Client: The target is a phosphopantetheine-binding protein from Actinomycetes: MPTELSAGVLEERLAGMFAELLGLSEVGPEDDFFALGGHSLTAGRLIGRIRSELDVELSLLDFFDGPTVRELSVLLCAQRQPSD

The starting minibinder is: PSDEEYIEEIERLKKLMVDVITAAGDELSEEDHKILIALVEEAQAIAEKLKDEKERERYRRLLRKLKKDFIKEYEKYLKRNQ

This is the structural model for those sequences.
Amino acid sequence: MPTELSAGVLEERLAGMFAELLGLSEVGPEDDFFALGGHSLTAGRLIGRIRSELDVELSLLDFFDGPTVRELSVLLCAQRQPSD
Amino acid sequence: PSDEEYIEEIERLKKLMVDVITAAGDELSEEDHKILIALVEEAQAIAEKLKDEKERERYRRLLRKLKKDFIKEYEKYLKRNQ
């Protein structure tokens, strides 16, 4: 049975991933990945982690439009399937 | 080949870039850096073949950003390993 993930839950998960990958203690929902010091290699690591932990395949193209934590959570929420 | 086929190949190359990055773990080897730069250059060559001008410019901009970042990180690697 698939786990239901709301945008709020995904937001918290993503903030944690940003913080861990970028070496920060705390990341807010409006924080931009590139503004926090991210770049293409760290984006690749994040995409790999999202694939592994959340079973969603993001593209480097989609990711590099400058997403915030909130924007990514909305994108991930939209890609999940509703329960049948 | 159609633009759709070219885009599929670009997407395959981008997935390979992520695979190289994730397989490397904490630090990329010199070979990993060279592979990433070669992959983005291959994707750039394919993007120049796109017939739709809007898609071509979109991929140009984004691949240029990827290449700039990969080159910058390779330069940092070379400096650390003088």

Consultant: Every structure and binding outcome here is computed, and none comes from measurement.

Client: What does the binder edit Leu62Tyr do?

Consultant: The predicted effect is negative. The binder's Leu62, in helix 3, rests against target Leu61, and with tyrosine the complex has no reliable placement. The larger, polar-tipped ring may fit this greasy contact poorly. The starting design remains the current lead.

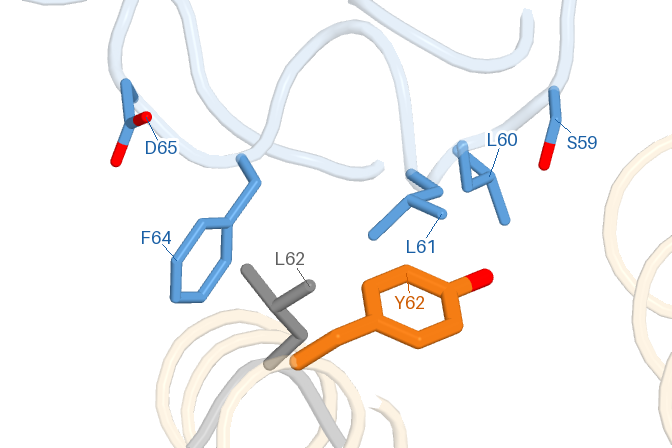
Leu62Tyr near target Leu60, Leu61 and Phe64, with the old side chain gray, the new one orange and target residues blue. These views use one predicted model apiece and draw its polar contacts as dashes; some don't hold up in repeat predictions, and the text doesn't count them.

Client: And Arg58Trp, a turn earlier in that helix?

Consultant: It underperforms in silico and is dropped. The binder's Arg58 also lies against target Leu61, while the variant's binding mode is uncertain. A rigid indole may be a poor substitute for a flexible, charged chain.

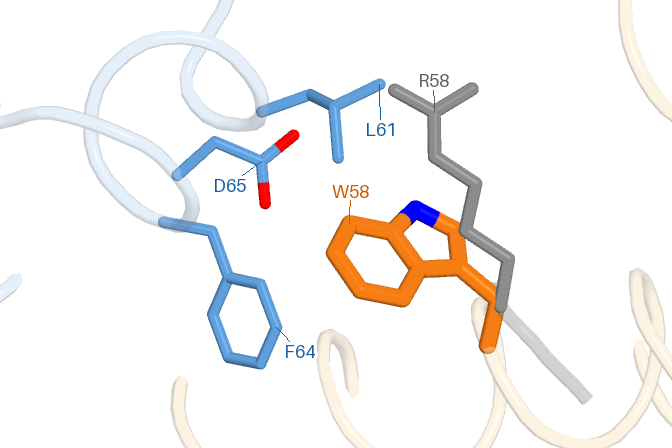
Arg58Trp beside target Leu61, Phe64 and Asp65.

Client: How about Ile21Gln/Lys65Met/Asp69Thr?

Consultant: This scores far below the current lead, with no dependable pose. Originally, Ile21 in binder helix 1 covers target Leu41, Gly44 and Arg45. In helix 3, Lys65 leans on target Phe34 and Phe64, and Asp69 hydrogen-bonds to target Ser40, including its backbone. Losing either nonpolar cover or those bonds could hurt, but the edits cannot be separated.

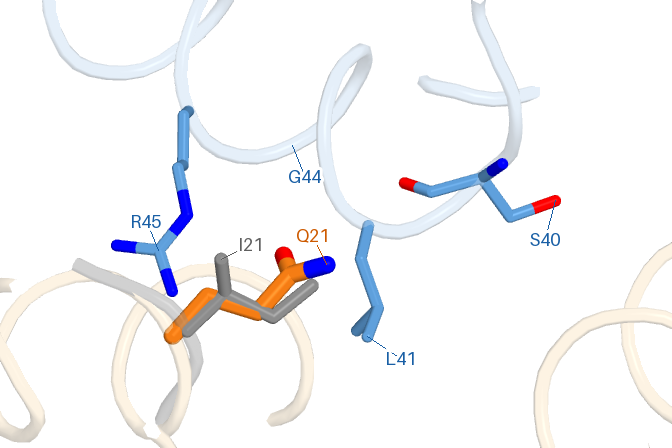
Ile21Gln overlaid on the earlier design's pose, near target Leu41, Gly44 and Arg45.

Client: What happens with Val18Leu/Gly25Gln/Leu62Arg?

Consultant: The combination is predicted to be harmful and is set aside. The binder's Val18, in helix 1, meets target Ile47 and Leu60, and its loop residue Gly25 makes a backbone hydrogen bond to target Arg45. The variant's placement is unclear, so crowding at 18, a less flexible loop and charge beside target Leu61 are all just possibilities.

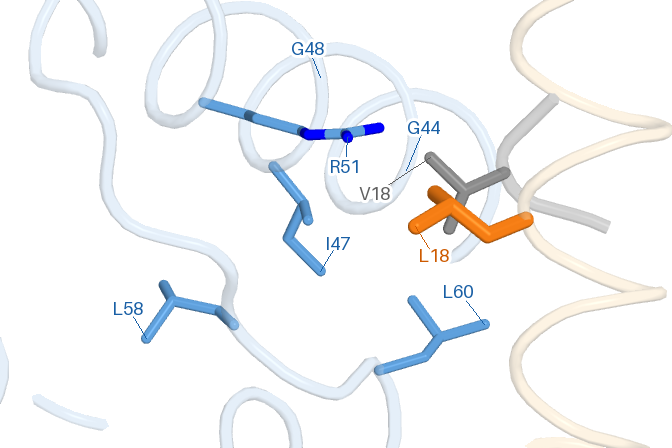
Val18Leu among target Ile47, Arg51 and Leu60.

Client: And Lys14Ala/Val18Lys/Thr22Lys, all in helix 1?

Consultant: They are predicted to be harmless together, without displacing the current lead. Binder position 14 trades a hydrogen bond to target Ser59 for contact with target Leu61. Position 18 swaps its nonpolar packing for a salt bridge to target Glu57. Position 22, which only grazed the target, now puts positive charge near target Arg51, and binder Asp19 loses its salt bridge to that arginine. Elsewhere, binder Arg61 pairs with target Asp65. Gains and losses may roughly cancel.

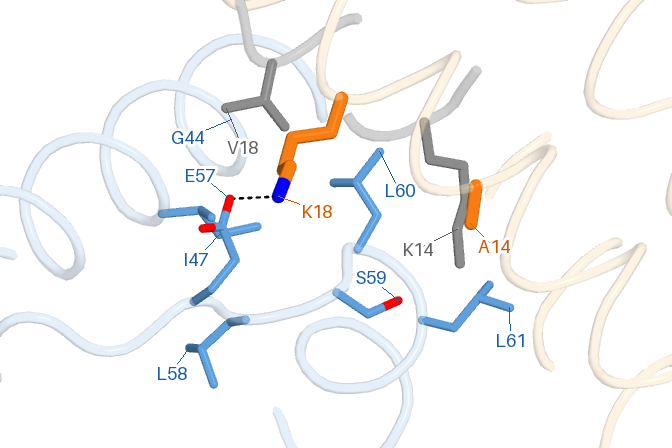
Val18Lys and Lys14Ala near target Ile47, Glu57, Ser59 and Leu61.

Client: What about Ile46Leu, in helix 2?

Consultant: It outperforms in silico and becomes the current lead. Neither side chain keeps contact with the target, though binder Asp26 gains a backbone hydrogen bond to target Arg45. Leucine favors helices and may settle the binder's fold, but the contacts give no direct explanation.

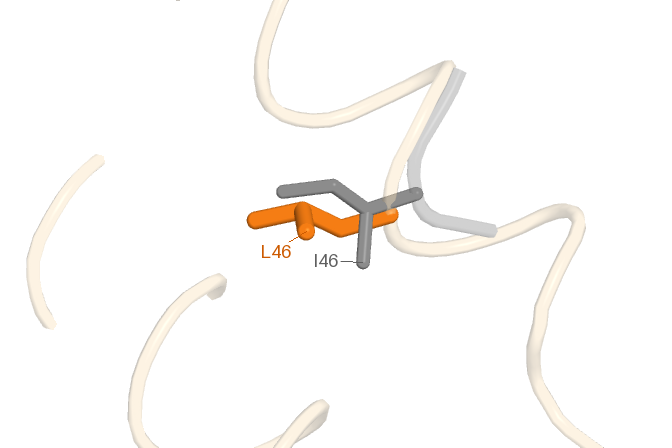
Ile46Leu, with no target residue close enough to be drawn.

Client: How does Glu27Lys/Asp69Gln/Phe70Tyr fare?

Consultant: The predicted effect is strongly negative, so it is discarded, and no convincing pose emerges. In the current lead, the binder's loop residue Glu27 brushes target Arg45, Asp69 bonds to target Ser40, and Phe70 sits against target Ser40 and Leu41. Charge repulsion, a neutral and longer chain at 69, or an added hydroxyl at 70 could each contribute.

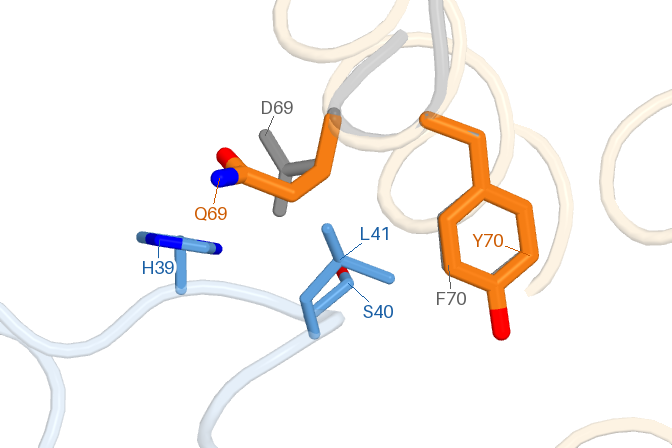
Asp69Gln and Phe70Tyr overlaid on the earlier design's pose, beside target His39, Ser40 and Leu41.

Client: And Arg58Ile?

Consultant: It scores below the current lead and is not kept. In that lead, binder Arg58 both touches target Leu61 and forms salt bridges with target Asp62 and Asp65. Isoleucine hardly reaches the leucine and cannot pair with the acids, and binder Leu62 also loses target Leu60. Together with the tryptophan result, this suggests that the position needs length and positive charge.

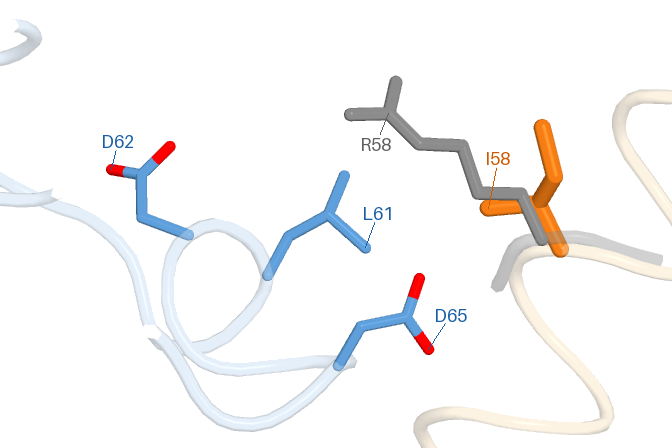
Arg58Ile beside target Leu61, Asp62 and Asp65.

Client: What comes of Ile21Thr/Arg58Lys/Glu73Ala?

Consultant: It underperforms badly in silico, lacks a trustworthy pose and is dropped. Threonine offers less nonpolar surface to target Leu41, lysine keeps the charge but changes its geometry, and alanine removes most of the helix 3 side chain that lay along target His39 and Leu41. No single edit can be blamed.

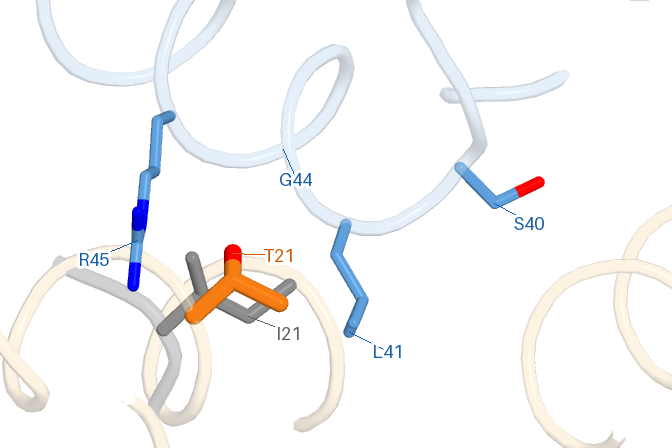
Ile21Thr near target Leu41, Gly44 and Arg45.

Client: What about Leu66Met/Glu73Phe/Glu75Lys, in helix 3?

Consultant: This scores far above the current lead and takes its place. Binder Leu66 touched target Leu60, while methionine spans both Leu60 and Ser40. Phe73 keeps the glutamate's partners, target His39 and Leu41, and an aromatic ring plausibly suits them better. Position 75 stays off the interface. Binder Glu11 also gains a hydrogen bond to the backbone of target Leu60, and binder Lys14 a salt bridge to target Glu57. This variant alone cannot apportion the credit.

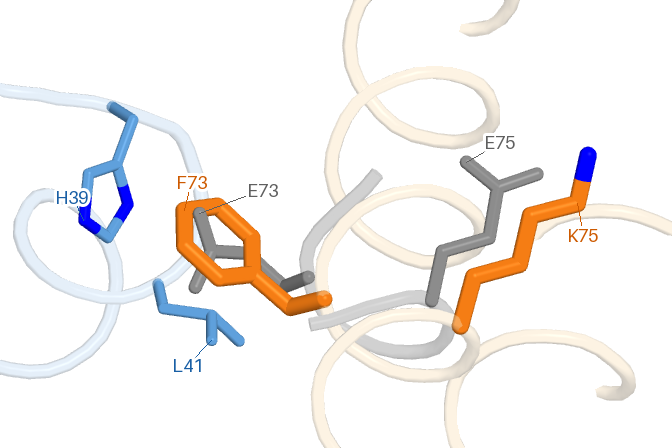
Glu73Phe and Glu75Lys, with target His39 and Leu41.

Client: And Thr22Val?

Consultant: The predicted effect is neutral, and the threonine stays. Both side chains only skim target Gly44 and Gly48, so the hydroxyl seems to matter little. The contacts just gained by binder Glu11 and Lys14 disappear, while binder Val18 picks up target Leu60 and binder Arg58 pairs with target Asp62.

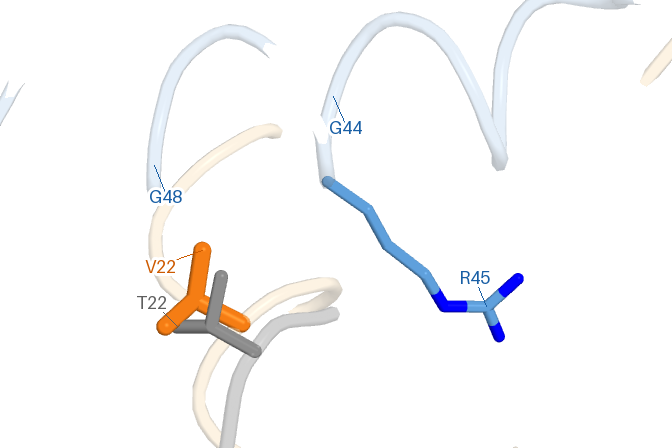
Thr22Val near target Gly44, Arg45 and Gly48.

Client: What does the reversion Met66Leu do?

Consultant: It is predicted to be very harmful, so methionine is retained. Leucine touches target Ser40 and Phe64 but misses Leu60. Binder Glu11 and Lys14 lose the same contacts as with Thr22Val, so those losses are unlikely to be the cause. This isolates Met66 as important in this background, perhaps because its flexible, unbranched chain fits better between target Ser40 and Leu60.

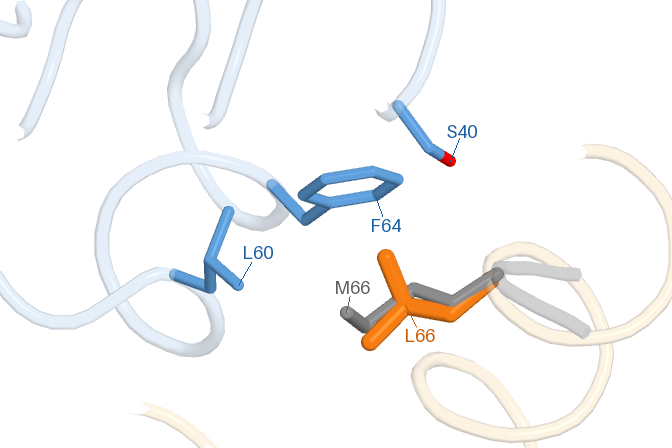
Met66Leu among target Ser40, Leu60 and Phe64.

Client: How about Glu11Phe/Leu28Met/Phe70Glu?

Consultant: It scores far below the current lead and is rejected, with its placement unresolved. Phenylalanine at 11, in binder helix 1, cannot make the glutamate's hydrogen bond to the backbone of target Leu60. The binder's loop residue Leu28 and its Phe70 both pressed on target Leu41. Putting an acid against that leucine looks costly, though it is not tested alone.

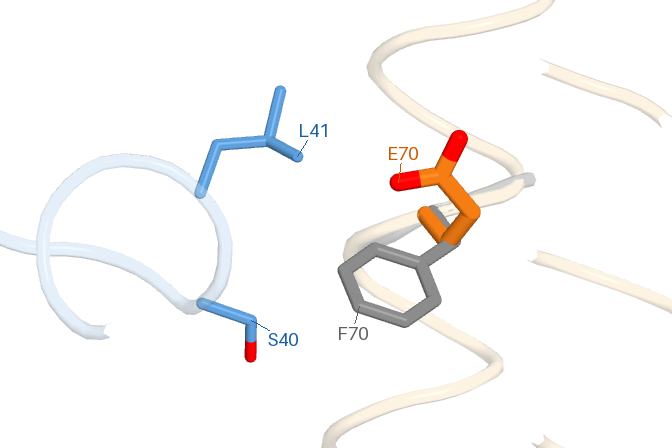
Phe70Glu overlaid on the earlier design's pose, beside target Ser40 and Leu41.

Client: And Lys14Leu?

Consultant: The edit is predicted to be helpful, giving a new current lead. Binder Lys14 had a salt bridge to target Glu57, a hydrogen bond to the backbone of target Leu58, and contact with target Leu60. Leucine keeps only the Leu60 contact, which binder Val18 now shares, while binder Glu11 shifts its hydrogen bond to target Ser59. Nonpolar packing here may be worth more than polar bonds that compete with water.

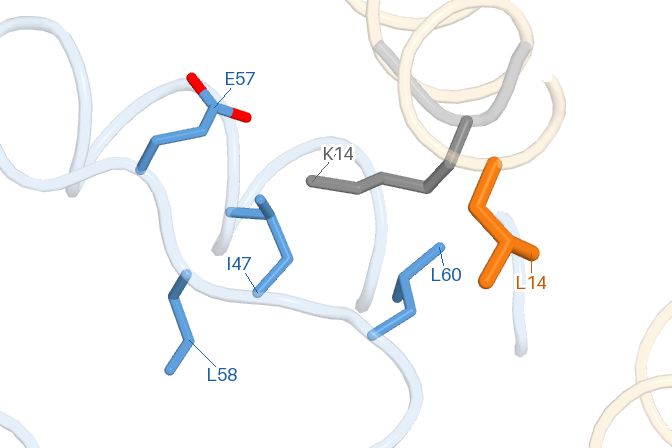
Lys14Leu near target Ile47, Glu57, Leu58 and Leu60.

Client: What happens with Ile21Glu/Tyr59Asp/Phe73Trp?

Consultant: The predicted effect is heavily negative, with no credible pose, and the variant is dropped. Acids replace binder Ile21, which covered target Leu41, and Tyr59, which met target Leu61 from helix 3. Burying charge is generally costly, and tryptophan might crowd target His39, but their shares are unknown.

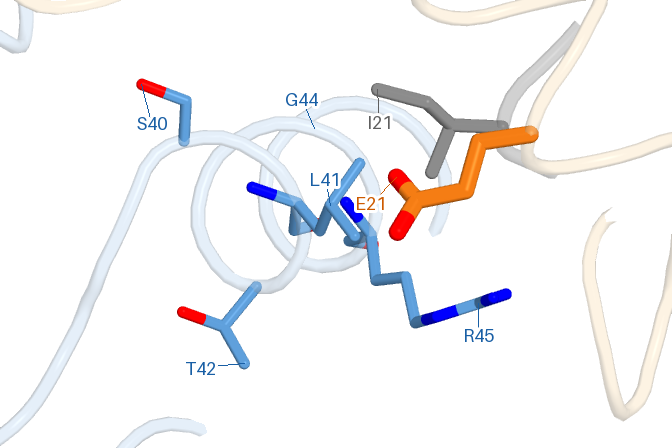
Ile21Glu overlaid on the earlier design's pose, near target Leu41, Gly44 and Arg45.

Client: And Phe73Tyr?

Consultant: It scores about level with the current lead, so phenylalanine stays. Tyrosine still lies against target His39 and Leu41 and adds a hydrogen bond to His39. That bond may only repay the cost of taking the hydroxyl out of water.

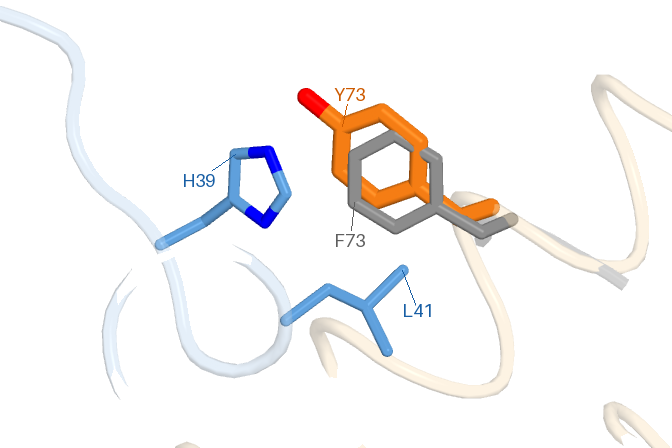
Phe73Tyr beside target His39 and Leu41.

Client: Which design is best overall?

Consultant: The one carrying Lys14Leu/Ile46Leu/Leu66Met/Glu73Phe/Glu75Lys, which scores far above the start and has a confidently predicted interface: PSDEEYIEEIERLLKLMVDVITAAGDELSEEDHKILIALVEEAQALAEKLKDEKERERYRRLLRKMKKDFIKFYKKYLKRNQ

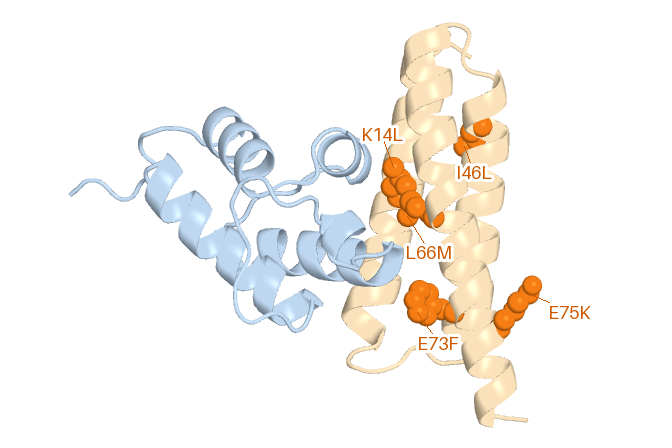
The final complex, with the target pale blue, the binder pale orange and side chains that differ from the start as orange spheres.

Client: What does this target want from a binder?

Consultant: The predictions favor nonpolar cover for its leucines. Target Leu60 takes binder Leu14, Val18, Leu62 and Met66, with the methionine best supported by a single edit. Target Leu41 takes binder Ile21, Leu28, Phe70 and either phenylalanine or tyrosine at 73. Target Leu61 takes binder Tyr59, Leu62 and Arg58, whose charge also reaches target Asp62 and Asp65. Among polar contacts, the best design keeps binder Asp69 on target Ser40 and binder Asp19 on target Arg51.

The predictions disfavor tryptophan or isoleucine at binder position 58, tyrosine at 62 and leucine at 66. Polar replacements at 21 and 70, and losing Asp69, also look risky, though that evidence comes only from combined edits.